The target is a leucine-rich repeat-containing protein from Pseudomonadota.

Target sequence: MTELEQQYRQLSFDQRMEMALAADLEPCWRPFLVRDQHAQVKAYFSRRLDLQPDEVALLLADPNQTVRLNCAKRPDLTPEQVAACVNDRDPNLRYFVARNPLLSEDQREQLMDDEDELVRIAVRKGPKQRGTRARPGQAEMIR

Starting binder: MKKITFSIFITNLKNGAYRIEYIVFVSDDDDDDGSSHSYVITRPIDIDPDDLEDILDFLLDILEDVD

In silico complex, binder last:
């Protein structure tokens, strides 16, 4: 067991949650956060804008659907990350990516035959960049 | 006239997340041939409480796509 691993295991849940969101996160902690035992720690870590491609790949393979969905919401998905969502076991992931402009023609055909009706409906509607909507009372607020 | 009914059920989970289940029913009672098209879709989504705005976007995406 490494010194860093021993130190990480001694951190409380609250300390790991704070670390996951820290703006000045030391890179040495990232391998532990992306693999944390608690889904909530990984879910918070998955919201970071500075995630590396290998971290996104691990989180998109996470057993927890919230962790995977948080990654799928990213506006900057790569083609490889889009492919991971297209093949996800959870129809919510496939639905979210079904209108992604980066889908290949083969992936679109795959989703047109998807077992889930919402996925089929979405892909047939054609490409659309999903994003944050303005809400009543929140005019000009883009997130 | 096309009618869309969107029913949402929210259950608070013990781990501080919410389970959201939704049913979308679409009918068109103005169809000249007397037919109607209906979708009944139920999906659980477990979300973090801090994600409420994101879940609303997700539900609105569904509504737009089924329209």
């Amino acid at each position: 067991m490494t010194e860093l691993e021993q130190q990480y295991r001694q951190l409380s849940f609250d300390q790991r949650m704070e670390m996951a969101l820290a703006a000045d996160l030391e890179p040495c902690w990232r391998p532990f956060l992306v693999r944390d035992q608690h889904a909530q720690v990984k879910a918070y870590f998955s919201r970071r804008l500075d995630l590396q491609p290998d971290e996104v790949a691990l989180l998109l393979a996470d057993p927890n659907q919230t962790v995977r969905l948080n990654c799928a919401k990213r506006p900057d998905l790569t083609p490889e990350q889009v492919a991971a969502c297209v093949n996800d076991r959870d129809p919510n992931l496939r639905y979210f990516v079904a209108r992604n402009p980066l889908l290949s023609e083969d992936q679109r055909e795959q989703l047109m035959d998807d077992e889930d009706e919402l996925v089929r409906i979405a892909v047939r509607k054609g490409p659309k960049q999903r994003g944050t909507r303005a809400r009543p009372g929140q005019a000009e607020m883009i997130r | 006239m096309k009618k869309i009914t969107f029913s949402i059920f929210i259950t608070n989970l013990k781990n501080g997340a919410y389970r959201i289940e939704y049913i979308v029913f679409v009918s068109d009672d103005d169809d000249d041939d007397g037919s109607s098209h209906s979708y009944v879709i139920t999906r659980p989504i477990d979300i973090d409480p801090d994600d409420l705005e994101d879940i609303l976007d997700f539900l609105l995406d569904i509504l737009e796509d089924v329209d």

All structures here are modeled, so every effect on binding is a prediction rather than a measurement.

The first step, D54E, is predicted to weaken binding. D54, on the binder's helix, forms a salt bridge with target K73, and the variant cannot be placed reliably. Glutamate keeps the charge, so its extra length may be the difficulty.

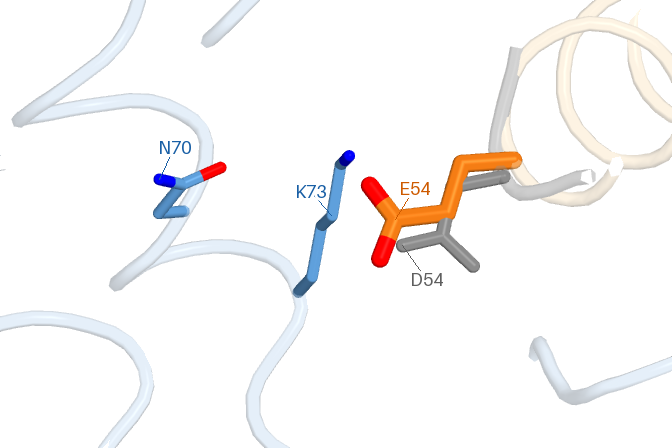
D54E near target N70 and K73, with the old side chain gray, the new one orange and target residues blue. Dashes in these pictures mark polar contacts in a single prediction; the description keeps to bonds found in a majority of the models.

D51E is inferior by the score. In the loop before the binder's helix, D51 lies against target R47 and pairs with its charge. With glutamate the docking becomes uncertain, suggesting that the carboxylate's position matters here too.

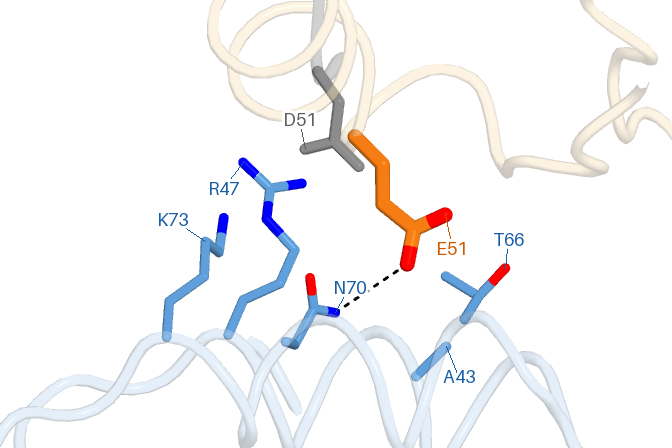
D51E with target R47, N70 and K73.

V66Y is predicted to impair binding. Binder V66, at the end of the helix, only grazes target L118 and I121. Tyrosine yields no dependable complex, perhaps because this edge has little room for a ring.

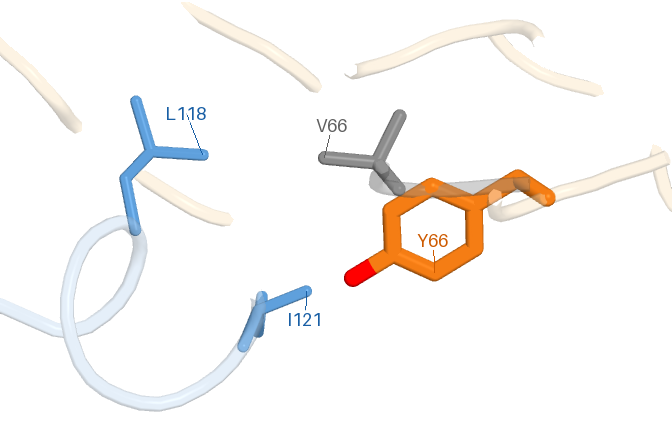
V66Y beside target L118 and I121.

The pair F58A/E64W scores as inferior, and the starting design remains the running best. On the binder's helix, F58 rests against target Y95 and F96, while E64 forms salt bridges with target K128 and R133. Losing either the aromatic packing or the charge could explain the uncertain placement.

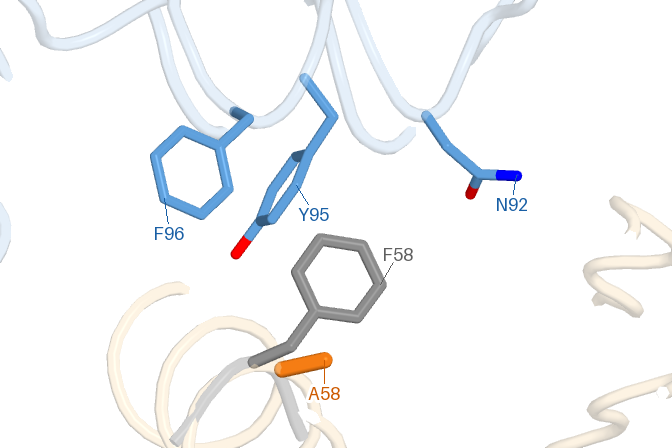
F58A with target N92, Y95 and F96.

M1G/D46T/I62M/D65S is predicted to improve binding and becomes the running best. The binder shifts on the target, though position 1 makes no steady contact before or after. In the third strand, D46 had a backbone hydrogen bond to target T66, whereas T46 bonds to both Q65 and T66, as suits a small hydroxyl side chain. On the helix, M62 retains I62's contact with target L118 but leaves Y95. S65 touches target E117, giving up D65's links to Y95, R99, A122 and R130.

Elsewhere, binder I45, I47 and D48 gain target L69, F96 and N70 respectively, while binder Y39, I41 and D51 lose their contact with E117, contact with L118 and salt bridge to R47. No single mutation can take the credit.

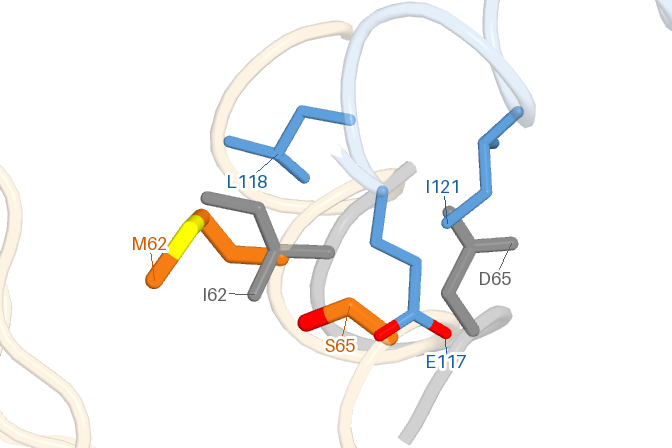
D65S and I62M near target E117, L118 and I121.

With N15F/S65D, binding is predicted to weaken sharply. Binder loop residue N15 touches target A39, and S65 touches target E117. The variant has no trustworthy pose. In the shifted arrangement, restoring aspartate may set like charges together, though the bulky phenylalanine could equally be responsible.

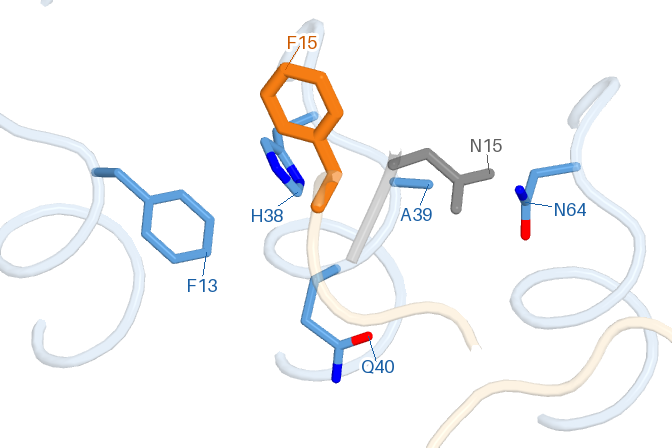
N15F near target A39, Q40 and N64.

R43Y/T46S/D48W/D61E is far inferior by the score. Binder R43, in the third strand, lies against target P91 and L118, hydrogen bonds to N92 and the P91 backbone, and pairs with D116. Binder T46 holds target Q65 and T66, D48 bonds to N70, and D61 engages Y95, I121 and K125. Tyrosine cannot replace the arginine's charge, but with so much altered and no reliable model, the cause stays open.

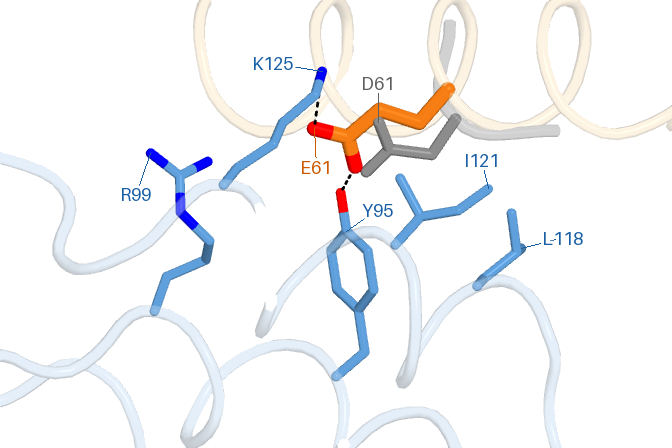
D61E with target Y95, I121 and K125.

The next step, D51H/F58V, is predicted to impair binding. Binder D51 now pairs with target K73, and F58 leans on target Y95 and L118. Histidine removes the negative charge and valine shortens the hydrophobic reach, either of which might leave the binder so poorly located.

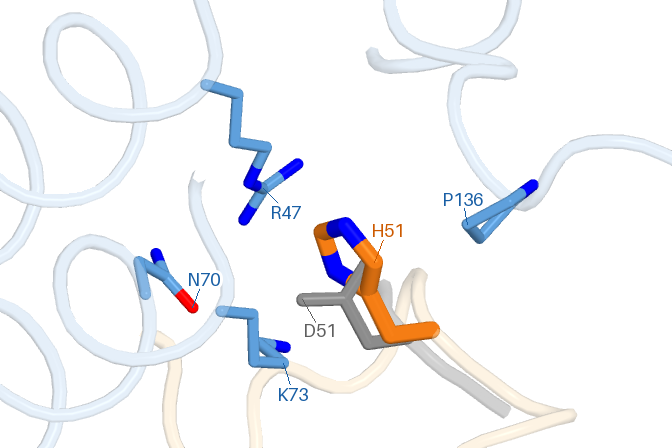
D51H near target R47, N70 and K73.

P44F/D54F also comes out inferior by the score, with an unresolved docking. Binder P44 makes a backbone hydrogen bond to target N92. Binder D54 touches target F96 and forms salt bridges with K73, K128 and R130. Phenylalanine cannot balance that basic cluster, a plausible cost, although the mutation at 44 may contribute.

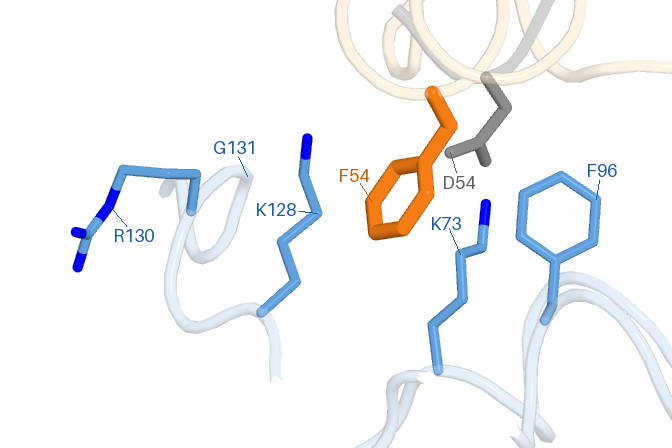
D54F among target K73, F96, K128 and R130.

E53Y/D61W is predicted to impair binding severely. On the binder's helix, E53 touches target K128, while D61 hydrogen bonds to target Y95, lies against Y95 and I121, and pairs with K125. No convincing complex emerges, perhaps because large aromatics replace acids that face lysines.

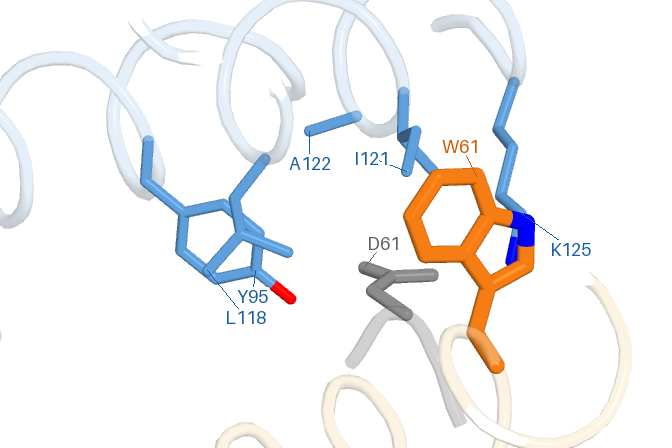
D61W with target Y95, I121 and K125.

R43K alone is predicted to weaken binding greatly, and the binder's position becomes uncertain. The charge survives, so charge is evidently not enough. Arginine's longer reach and flat guanidinium probably let it bond to target P91, N92 and D116 at once, which lysine's amine would struggle to do.

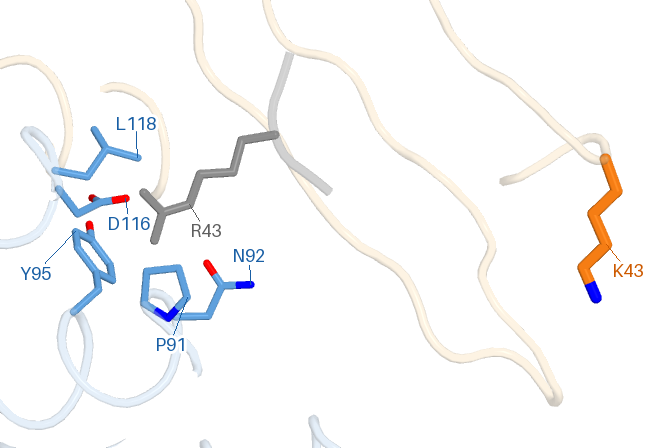
R43K with target P91, N92, D116 and L118.

By the score, P44S/D50K is much inferior. Binder P44 bonds to target N92 through its backbone, and loop residue D50 hydrogen bonds to target Y44 and pairs with R47. The model offers no firm placement. Lysine facing arginine is the natural suspect, but serine is not tested separately.

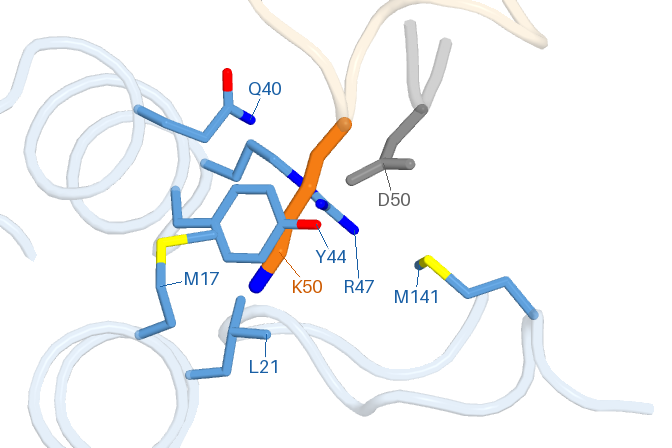
D50K near target Y44 and R47.

D48M is predicted to strengthen binding and is carried forward. In the binder loop, aspartate hydrogen bonded to target N70, whereas methionine nestles against target A43, Y44, R47 and T66. Binder D51 regains its salt bridge to R47, while T46 loses a backbone bond to target T66. A flexible nonpolar chain seems to fill this hollow better than a short acid.

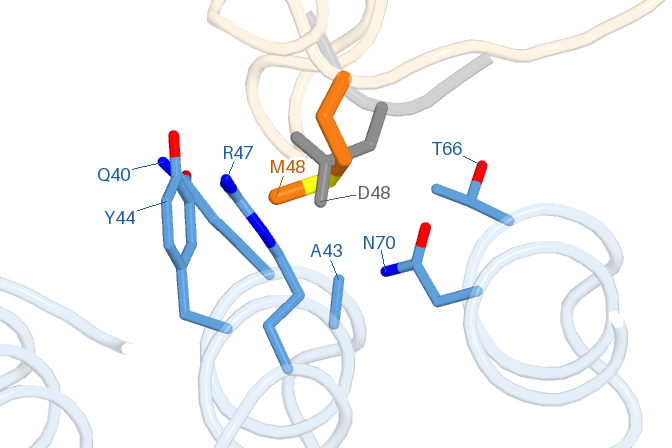
D48M among target A43, Y44, R47, T66 and N70.

N12E/N15P leaves predicted binding essentially unchanged and is not kept. Position 12, in the binder's first strand, has no steady target contact in either form. Proline gives up N15's contacts with target A39 and Q40, and binder T46 loses hydrogen bonds to target Q65 and T66. These losses do not explain the level result.

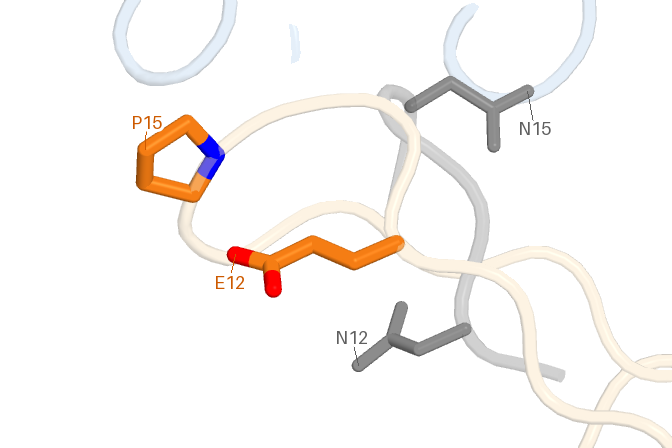
N15P and N12E, with no target residue close enough to draw.

N15P/A17I is inferior to the running best by the score. Binder P15 trades target A39 and Q40 for Y44. In the second strand, A17 touched only target T66, and isoleucine adds A39, Q40 and A43. Binder G16 and D50 gain hydrogen bonds to target Y44, and T46 a backbone bond to T66. However, binder I47 leaves target F96, and D50 and D57 lose salt bridges to R47 and R99, which may outweigh the gains.

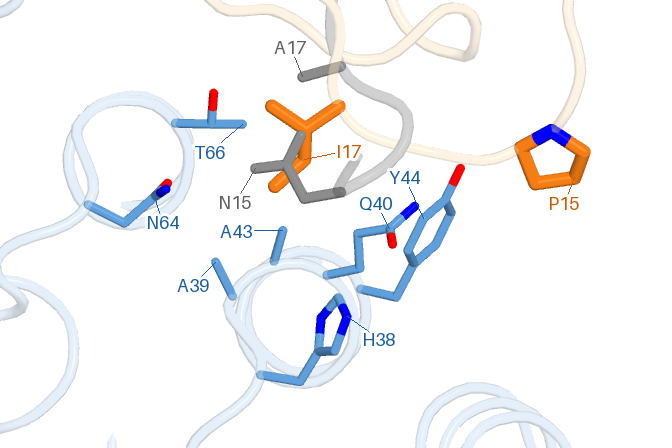
A17I and N15P near target A39, Q40, Y44 and T66.

L52F/E53D makes little difference by the score, so the running best stands. On the binder's helix, neither residue at 52 steadily touches the target. D53 keeps E53's contact with target K128 and adds a salt bridge, with no evident benefit.

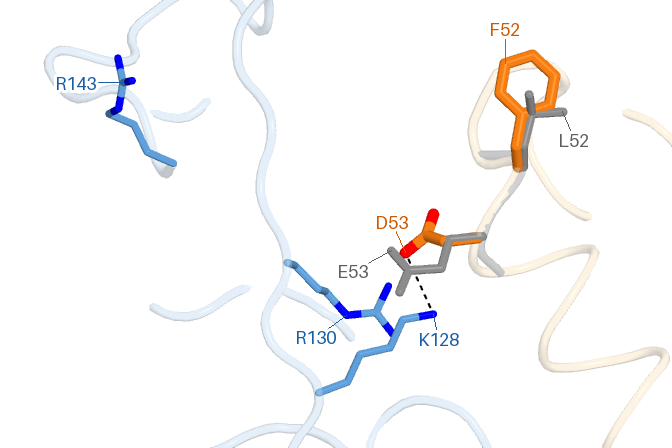
E53D and L52F near target K128 and R130.

I41K/P44T is predicted to improve binding, giving a new running best. Both mutations lie in the binder's third strand. I41 had no steady partner, whereas lysine reaches target E117 to form a salt bridge. Threonine, which suits strands, keeps proline's backbone bond to target N92, and binder F58 gains a backbone bond to target Y95. The new charge pair is an appealing explanation, but neither mutation is isolated.

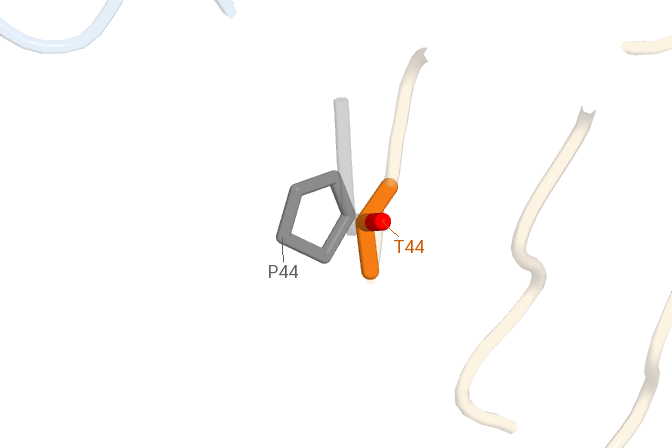
P44T, with no target residue close enough to draw.

A17I/F58M is superior by the score and is retained. Binder I17 adds target Q40 to alanine's contact with T66. M58 keeps phenylalanine's packing and backbone bond with target Y95 but lets go of L118. Binder L13 and N15 gain hydrogen bonds to target Q40, and N15 moves from target A39 to M17. Meanwhile, binder I45 loses target Y95, and T46 a hydrogen bond to T66. A17I fared differently alongside N15P, so its value may depend on keeping the asparagine, or the gain may come from M58.

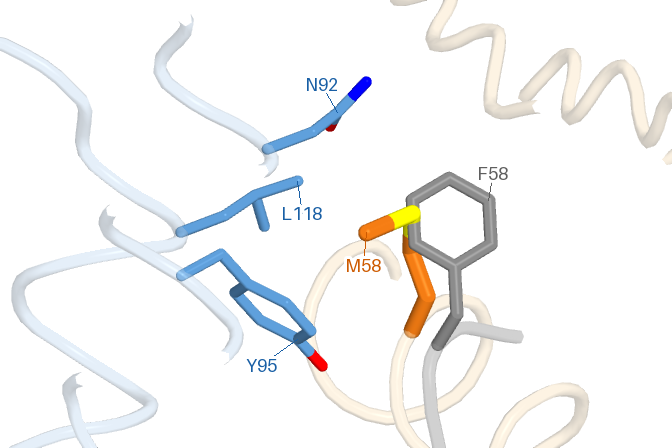
F58M with target N92, Y95 and L118.

This design is the best overall, far superior to the start by the score, and its interface is modeled with confidence.

Final binder: GKKITFSIFITNLKNGIYRIEYIVFVSDDDDDDGSSHSYVKTRTITIMPDDLEDILDMLLDMLESVD

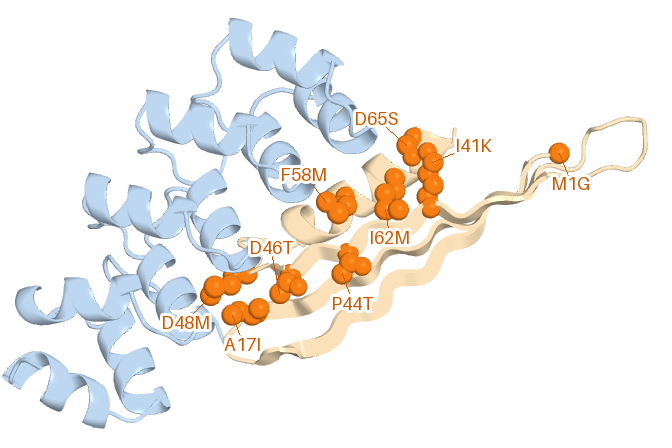
The final complex, with the target pale blue, the binder pale orange and side chains that differ from the start as orange spheres.

The predictions favor a binder that matches this target's charges with side chains of the right shape. Arginine at binder position 43, facing target P91, N92 and D116, is the clearest requirement. Aspartates at 50, 51, 54, 57 and 61 meet the basic surface formed by target R47, K73, R99, K125, K128 and R130, while lysine at 41 complements target E117.

Methionine at binder 48 is the only gain traced to a single mutation, and it sits against target A43, Y44, R47 and T66. Binder I45, M58 and M62 cover the nonpolar patch of target L69, Y95, F96 and L118. Threonines at 44 and 46 hold target N92, Q65 and T66 through backbone bonds, and binder N15 and I17 meet target Q40.

The models argue against lysine at binder 43, tyrosine at 66, and even glutamate at 51 or 54. With less certainty, since these mutations come in combinations, they also disfavor small side chains at 58, an acid at 65, and aromatic or positive replacements for the aspartates that face the basic surface.